# Changing a minibinder against a ROK family protein from Frankia

Target sequence: MYAVDIGASAIKQAIVDTGPPSRIVTALPTLRLPPSPTFHAVQERILTALTGAADVEQVAIATPGAIDADGTVVRAGAIQGYTGIHWPTLLAGFFPDLRGRVHVVNDGAAATWAEYQRRGHTGTHVHFALGSGIGGGIALGGQLALGTPPGPAGLGHILVDPASTVRCSCTRTGCVETLAGARAVRRGYQPSPPAAPRRTSPTARTRVPTVAELVHKTQHGDLAARRTFDAAGYWLGTAAATVLNILAPDVITIGGGLAQAAASATGPDSGYLDAAQQALRQRAVPRLADRAVLTPAAYGPDGPLIGAALLATSDRDL

Starting binder: MTALEIIVEKIEHVLGHPISPEQVEETRQQVKRRGIAADDDIGIQRLAREMVRKFRKEEAAKQ

Backbone model:
Amino acid sequence: MYAVDIGASAIKQAIVDTGPPSRIVTALPTLRLPPSPTFHAVQERILTALTGAADVEQVAIATPGAIDADGTVVRAGAIQGYTGIHWPTLLAGFFPDLRGRVHVVNDGAAATWAEYQRRGHTGTHVHFALGSGIGGGIALGGQLALGTPPGPAGLGHILVDPASTVRCSCTRTGCVETLAGARAVRRGYQPSPPAAPRRTSPTARTRVPTVAELVHKTQHGDLAARRTFDAAGYWLGTAAATVLNILAPDVITIGGGLAQAAASATGPDSGYLDAAQQALRQRAVPRLADRAVLTPAAYGPDGPLIGAALLATSDRDL
Amino acid sequence: MTALEIIVEKIEHVLGHPISPEQVEETRQQVKRRGIAADDDIGIQRLAREMVRKFRKEEAAKQ
């Protein structure tokens, strides 16, 4: 199955074997997006990707935004001019051989489904997708929890701090997405002034470090880097405690680029996940908190690709 | 850029190598036959994808 994962900064593509077990059999080149991408920029990259994938018969698309039952984007904040886009109609206009062969799903829902199917259970599963913001989904009773069309706003809009002044793309304040995502980690980095003033070169940059750079700084004793991870992790754990109290899920998984970057393979981690686990334990009802663990996603950053392919295969067979 | 130049650039980018003068001429004949202008995005994208498919099949058959 050919699958595409539309992100805010890049478009990933792969050939997926839907298994079981499901896996990527061919990783295809990642296509970079400009900052604050427009729909035109996304369309150009998708058309390029499909030119390179000329022999595929089916296309599975994981995308940001709320997706209705017809496959139309009904709300999206990450891509300018994206509301109202119907990928199946658009792509069939360019490539008539793709008519009836394009399948569209929300990226968080896709990642949730991938993790749910990987574990082969029919219980209750919550998945947090940790990237620039926070996505994810819920599966229970053998199904994605898609709600009433046009569907739920997502886990990133769980209200964790009504006193926050940080405006969410949804227009509200207090959403966990604005407090615990990669943008929040980067915004919260406030290094201490040097002990003595120093001249800086006019060519020296004062850019905000990436998450990966902040992980490196934390590993080398930067307390400001550790504090921004601790603060963001605390808010993630608060949101996780909320869903734990409501749903009593069998599994809470975490995936996406922030989750992978925050986890250290070779030394002290950033503290983000430890802070999240601590807040989950402290904030959830004690009987639920005692056994609650934030579990790394089995597919890591590949969950949206795997999940989109799985859902596209189910639509064909139904 | 002409429609031909745009399409050849897209084909070569996807294939990862230059195409032959014969393949360029074949592409040129298709551009003329379809009347693809430099601003015809649908025609450009459609032909580029078809030619990539064709040239990959030709390369596979030579193995």
């Amino acid at each position: 199955m050919y699958a595409v994962d539309i992100g805010a900064s890049a478009i990933k593509q792969a050939i997926v074997d839907t298994g079981p077990p499901s896996r990527i059999v061919t990783a295809l080149p990642t296509l970079r997006l400009p900052p604050s991408p427009t729909f035109h920029a996304v369309q150009e990259r998708i058309l390029t990707a499909l030119t390179g994938a000329a022999d595929v018969e089916q296309v599975a698309i994981a995308t940001p935004g709320a997706i209705d039952a017809d496959g139309t984007v009904v709300r999206a904040g990450a891509i300018q001019g994206y509301t109202g886009i119907h990928w199946p109609t658009l792509l069939a206009g360019f490539f008539p051989d793709l008519r009836g062969r394009v399948h569209v799903v929300n990226d968080g829902a896709a990642a949730t489904w991938a993790e749910y199917q990987r574990r082969g259970h029919t219980g209750t599963h919550v998945h947090f997708a940790l990237g620039s913001g926070i996505g994810g989904g819920i599966a229970l009773g053998g199904q994605l929890a898609l709600g009433t069309p046009p569907g739920p706003a997502g886990l990133g809009h769980i209200l964790v701090d009504p006193a926050s002044t940080v405006r969410c793309s949804c227009t509200r304040t207090g959403c966990v997405e604005t407090l615990a995502g990669a943008r929040a980690v980067r915004r919260g980095y406030q290094p201490s002034p040097p002990a003595a003033p120093r001249r800086t070169s006019p060519t020296a940059r004062t850019r905000v470090p990436t998450v990966a750079e902040l992980v490196h700084k934390t590993q080398h004793g930067d307390l400001a880097a550790r504090r921004t991870f601790d603060a963001a992790g605390y808010w993630l754990g608060t949101a996780a405690a909320t869903v734990l109290n409501i749903l009593a899920p069998d599994v809470i998984t975490i995936g996406g680029g922030l989750a992978q970057a925050a986890a250290s393979a070779t030394g002290p981690d950033s503290g983000y996940l430890d802070a999240a686990q601590q807040a989950l334990r402290q904030r959830a009802v004690p009987r639920l908190a005692d056994r609650a663990v934030l579990t790394p996603a089995a597919y890591g950053p590949d969950g949206p690709l795997i999940g989109a392919a799985l859902l596209a295969t189910s639509d064909r067979d139904l | 850029m002409t429609a031909l130049e745009i399409i050849v650039e897209k084909i070569e980018h996807v294939l990862g190598h230059p195409i032959s003068p014969e393949q360029v001429e074949e592409t040129r004949q298709q551009v003329k036959r379809r009347g693809i202008a430099a601003d015809d995005d649908i025609g450009i994208q459609r032909l580029a994808r078809e030619m990539v498919r064709k040239f990959r099949k030709e390369e596979a058959a030579k193995q």

All structures and outcomes here were computed rather than measured, with each effect judged by comparing predicted interfaces.

## V14→S, D41→H and R53→A

The first design combined V14→S, D41→H and R53→A, and predicted affinity fell. In the starting binder, V14 in helix 1 rested against target T51. In helix 3, D41 grazed target F94, while R53 hydrogen-bonded to the backbone of target A54 and formed a salt bridge with target D97. Alanine can make neither bond, but the variant had no reliable pose to confirm the cause.

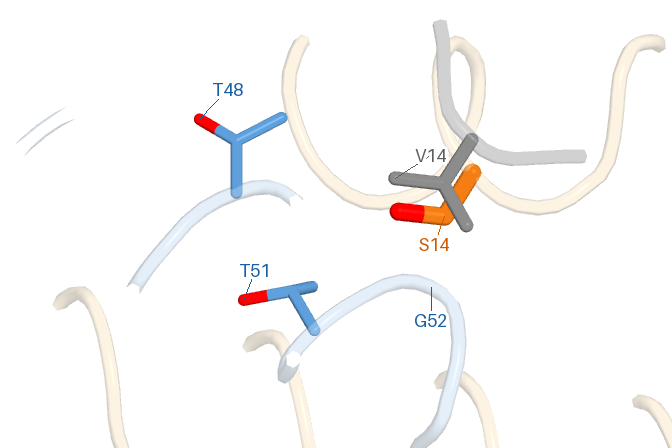
V14→S near target T48, T51 and G52, with the old side chain gray, the new one orange and target residues blue. Only one of the repeated predictions is pictured each time, with dashes for its possible hydrogen bonds; the text goes by what most predictions agree on, which may be fewer bonds.

## D41→V and V52→S

With D41→V and V52→S, the modelled interaction got much weaker, and the binder could not be placed with confidence. V52, in helix 3, had lain against target T51. Serine may be too small and polar for that spot, though position 41 could also have been responsible.

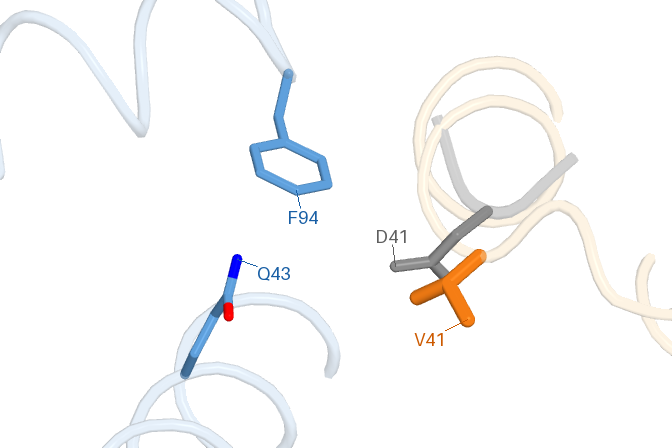
D41→V beside target Q43 and F94.

## I42→Y and R53→V

I42→Y and R53→V were predicted to impair binding severely. I42, in helix 3, had packed against the ring of target F94. Tyrosine might have crowded that site, and valine could not replace the arginine's salt bridge, but the pose was too uncertain to tell.

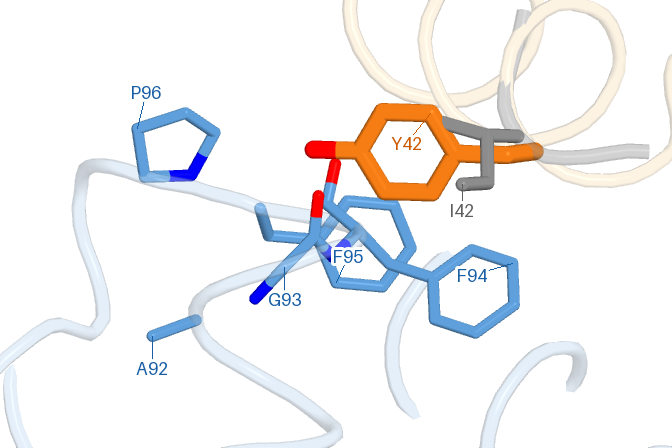
I42→Y, overlaid on the earlier pose, with target residues A92 through P96.

## D41→A and Q45→D

Predicted affinity dropped sharply with D41→A and Q45→D, and no dependable pose emerged. Q45, in helix 3, had covered target L47, F94 and F95. A short, charged aspartate was probably a poor partner for that hydrophobic patch.

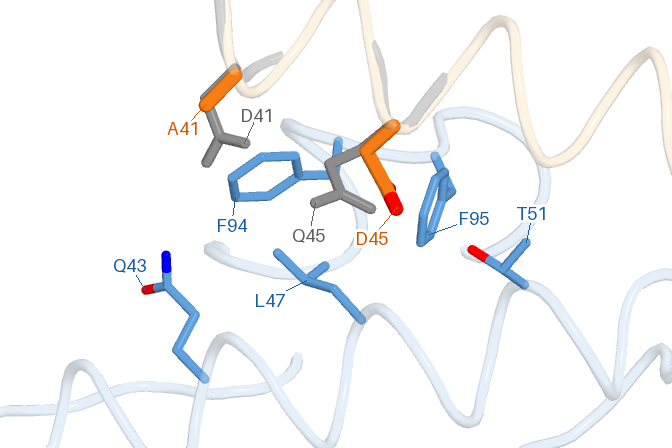
Q45→D and D41→A, overlaid on the earlier pose, near target L47, F94 and F95.

## H13→D and A37→D

H13→D in helix 1 and A37→D in a loop were expected to help, and this became the best design so far. H13 had only brushed target T48, and neither aspartate kept steady contact with the target. Binder R49 gained packing with target L50, and binder V52 with target A54, so the benefit may have been indirect.

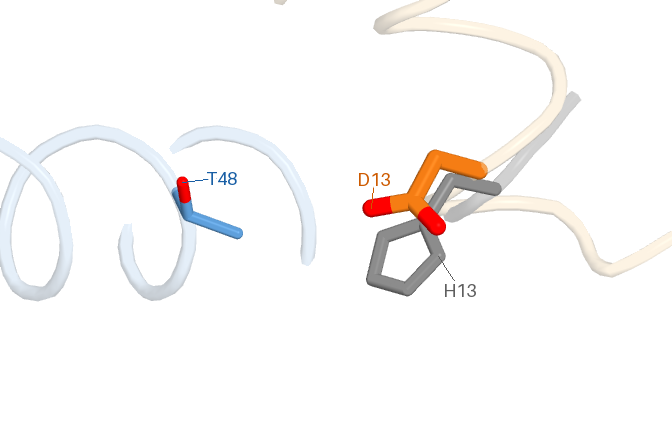
H13→D next to target T48.

## R53→A and R56→K

R53→A with R56→K was expected to hurt badly. Both helix 3 arginines had hydrogen-bonded to target backbone, R53 at A54 and R56 at G52, and R53 had also paired with target D97. Lysine keeps the charge but lacks arginine's broad hydrogen-bonding group. That may have mattered, although there was no trustworthy pose to inspect.

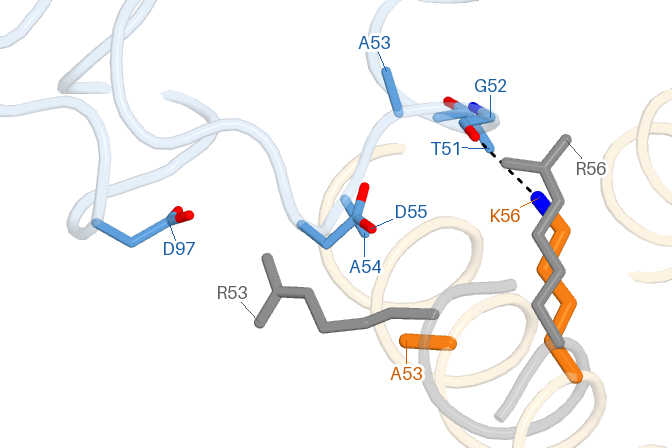
R56→K and R53→A near target G52, A54 and D97.

## V14→I, Q45→W and A60→K

V14→I, Q45→W and A60→K raised predicted affinity, and all three were carried forward. Tryptophan kept the glutamine's contacts with target L47, F94 and F95 and also reached T48 and T51. I14 touched target T48 and T51, where valine had touched T51 and G52. K60, in helix 3, made no lasting contact.

Fuller hydrophobic coverage plausibly outweighed binder R49 losing its hold on target L50 and A54, though no change was tested alone.

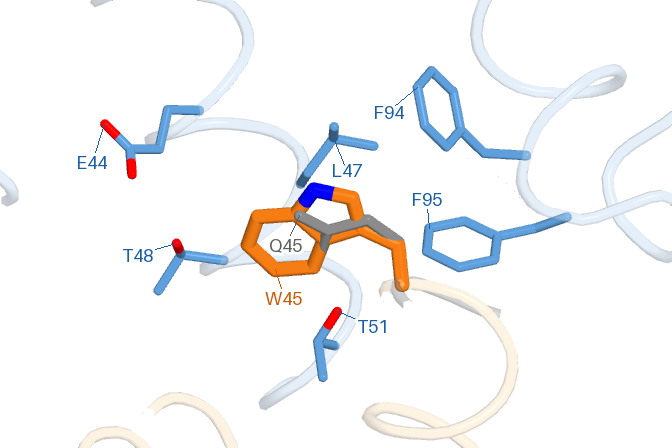
Q45→W among target L47, T48, T51, F94 and F95.

## R46→S and A48→N

The modelled interaction weakened greatly with R46→S and A48→N, both in helix 3. R46 had hydrogen-bonded to the backbone of target G93 and F94 and lain against F94 and P96. Serine only skimmed F94 and F95, which probably explains much of the loss. Position 48 stayed in marginal contact with target T51, while binder W45 lost its packing there.

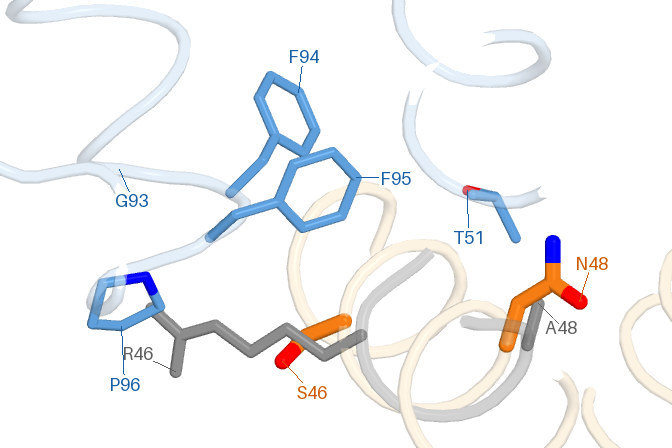
R46→S and A48→N with target T51 and G93 through P96.

## I42→L and R53→Q

I42→L and R53→Q lowered predicted affinity. Leucine packed against target F94 as isoleucine had. R53 by now only grazed target A53 and D97, and glutamine kept just the light touch on A53. Removing a positive charge near D97 may have hurt, but the contacts offered no clear explanation.

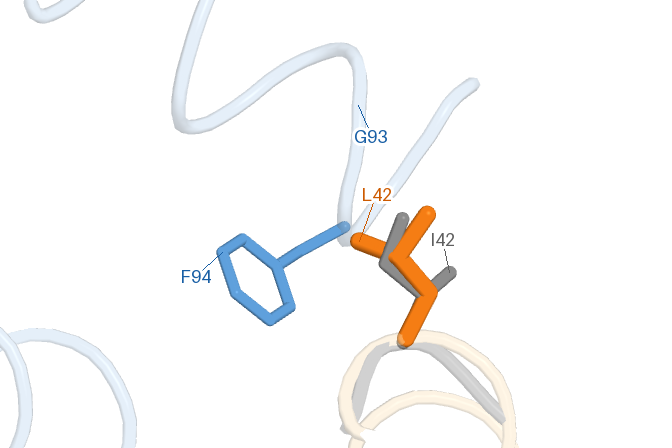
I42→L beside target G93 and F94.

## A48→V and A61→E

A48→V and A61→E were predicted to improve binding, giving a new best design so far. Valine, like alanine, hardly met target T51, and E61 in helix 3 had no steady partner. Packing against T51 passed from binder W45 to binder V52. The helix may have settled differently, but the source of the gain was unclear.

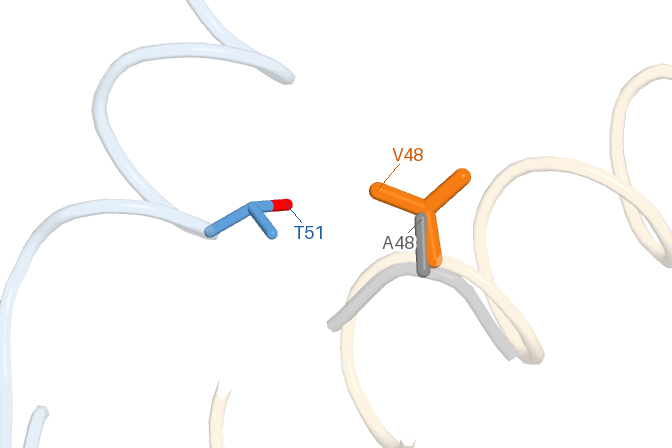
A48→V near target T51.

## D41→Y, I42→N and R56→T

Together, D41→Y, I42→N and R56→T were expected to hurt. D41 had been resting on target F94, whereas tyrosine also reached H40, E44 and L47 and hydrogen-bonded to E44. N42 stayed against target F94 and added a hydrogen bond to the G93 backbone. T56, however, lost the arginine's packing and backbone bond at target G52. That loss, or the more polar residue at 42, may have outweighed the new contacts.

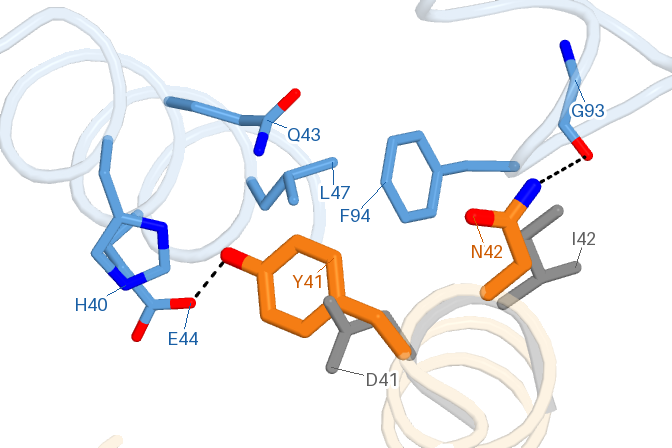
D41→Y and I42→N near target H40, E44, L47, G93 and F94.

## V24→I, R33→K and A38→P

Predicted affinity held roughly steady with V24→I and R33→K in helix 2 and A38→P in a loop. None of these positions engaged the target before or after, and the changes were not kept.

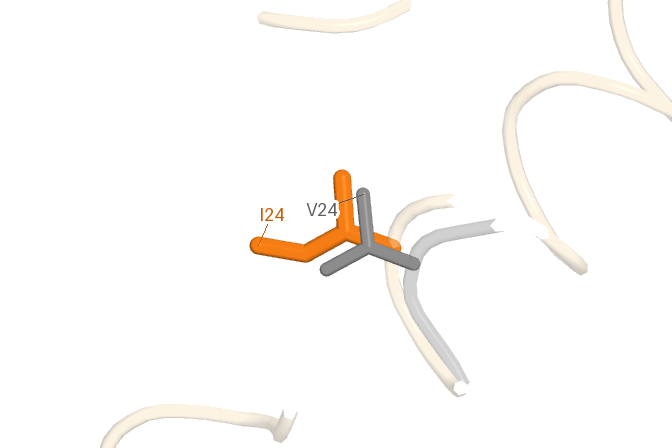
V24→I, with no target residue close enough to draw.

## Q29→E and Q30→E

Q29→E and Q30→E left the modelled interaction about the same and were set aside. The added negative charges sat on helix 2, clear of the interface.

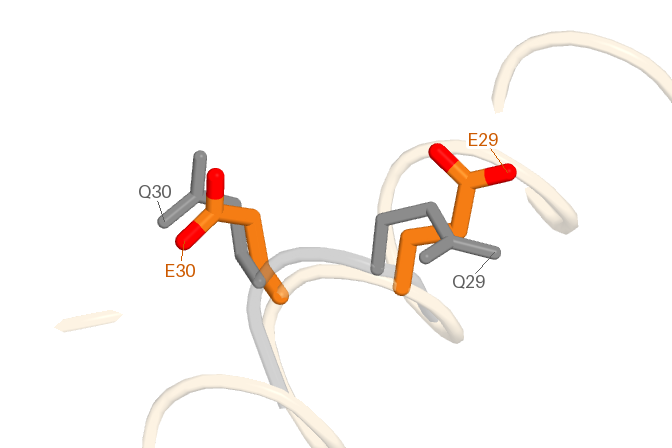
Q29→E and Q30→E, with no target residue nearby.

## I6→R and R34→K

I6→R in helix 1 and R34→K in helix 2 were expected to make little difference. Neither the old nor the new side chains had steady target contacts, and the best design so far stood.

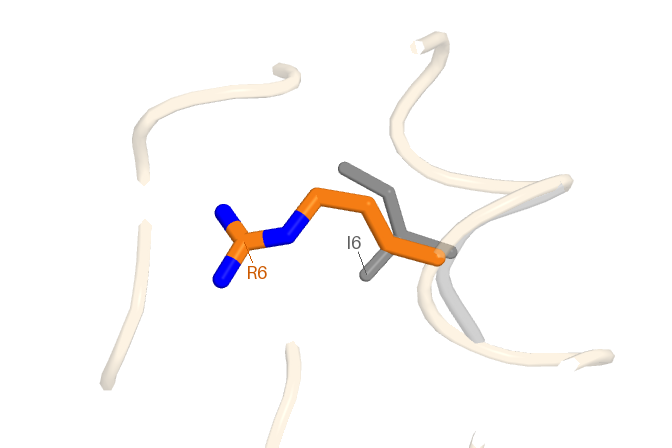
I6→R, with no target residue in close range.

## V48→I and R49→G

Predicted affinity fell steeply with V48→I and R49→G. R49, in helix 3, had laid its long side chain against target T51 and F95 and formed a salt bridge with D97. Glycine, which also tends to destabilize helices, kept only faint contact with T51, as did I48. Binder W45 regained target T51 but lost F95, binder R46 lost its bond to the F94 backbone, and binder V52 slipped off T51. Removing R49 was the likelier cause.

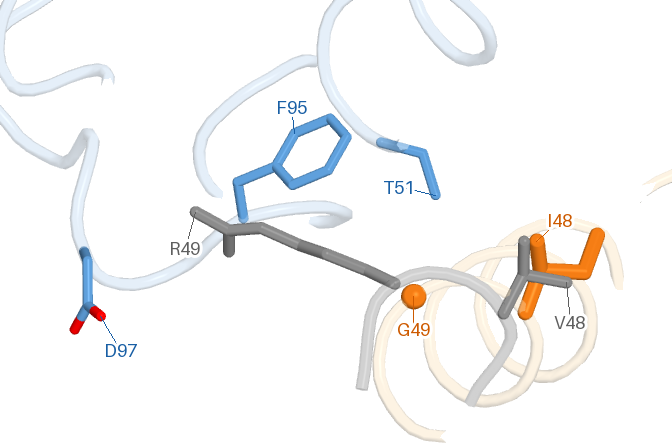
R49→G and V48→I with target T51, F95 and D97.

## I6→R, Q29→E and I36→V

Combining I6→R and Q29→E with the loop change I36→V barely moved predicted affinity. All three positions stayed out of steady contact with the target, and none of the changes was retained.

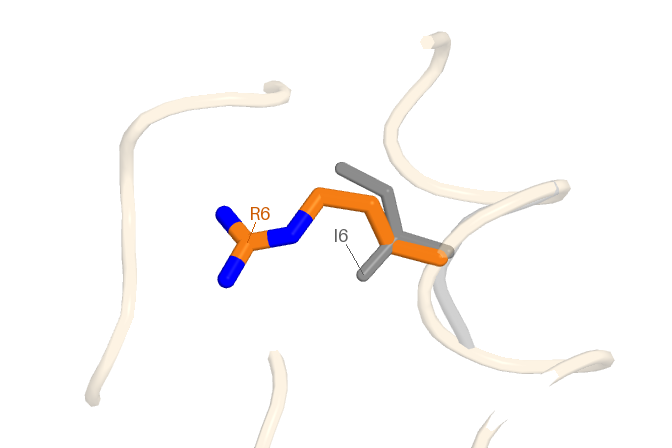
I6→R, with no target residue near enough to show.

## I14→Y and R56→Q

I14→Y and R56→Q were predicted to impair binding greatly. Tyrosine kept the contacts with target T48 and T51 and extended to G52, while glutamine gave up the arginine's packing and hydrogen bond at G52. Every design that replaced R56 fared worse, suggesting that this bond mattered, though the bulky tyrosine may have shared the blame.

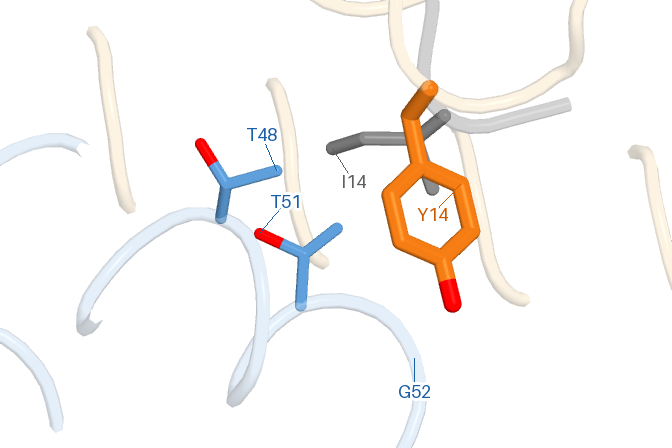
I14→Y against target T48, T51 and G52.

## The final design

The best design overall carried H13→D, V14→I, A37→D, Q45→W, A48→V, A60→K and A61→E. Its interface was modelled with confidence, and its predicted affinity was far higher than the starting binder's.

Final binder: MTALEIIVEKIEDILGHPISPEQVEETRQQVKRRGIDADDDIGIWRLVREMVRKFRKEEKEKQ

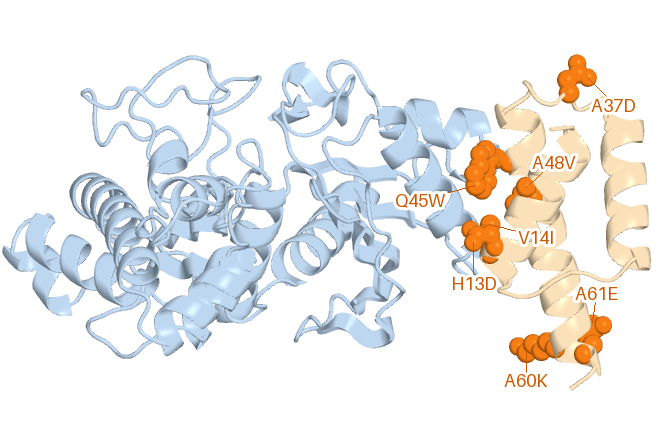
The final complex, with the target pale blue, the binder pale orange and side chains that differ from the start as orange spheres.

## What this target wants from a binder

The predictions favored hydrophobic coverage of target L47, T48, T51, F94 and F95, mostly from binder helix 3. That meant a large aromatic at binder position 45 and branched aliphatic side chains at 14, 42 and 52, with valine at 48 on the edge.

Around that patch, they favored long, positively charged side chains. Binder R46 bonded to the backbone of target G93 and F94, R49 paired with target D97, and R56 reached the backbone of target G52. Binder K10 added a salt bridge with target E44, though it was never varied. Binder D41 and R53 also seemed worth keeping, since every design that replaced either did worse.

The predictions argued against shortening those arginines, placing small polar or acidic residues on the hydrophobic patch, or using tyrosine at 14 or 42. Changes in helix 2 made little difference. Because changes always came in groups, the evidence for any single position remained indirect.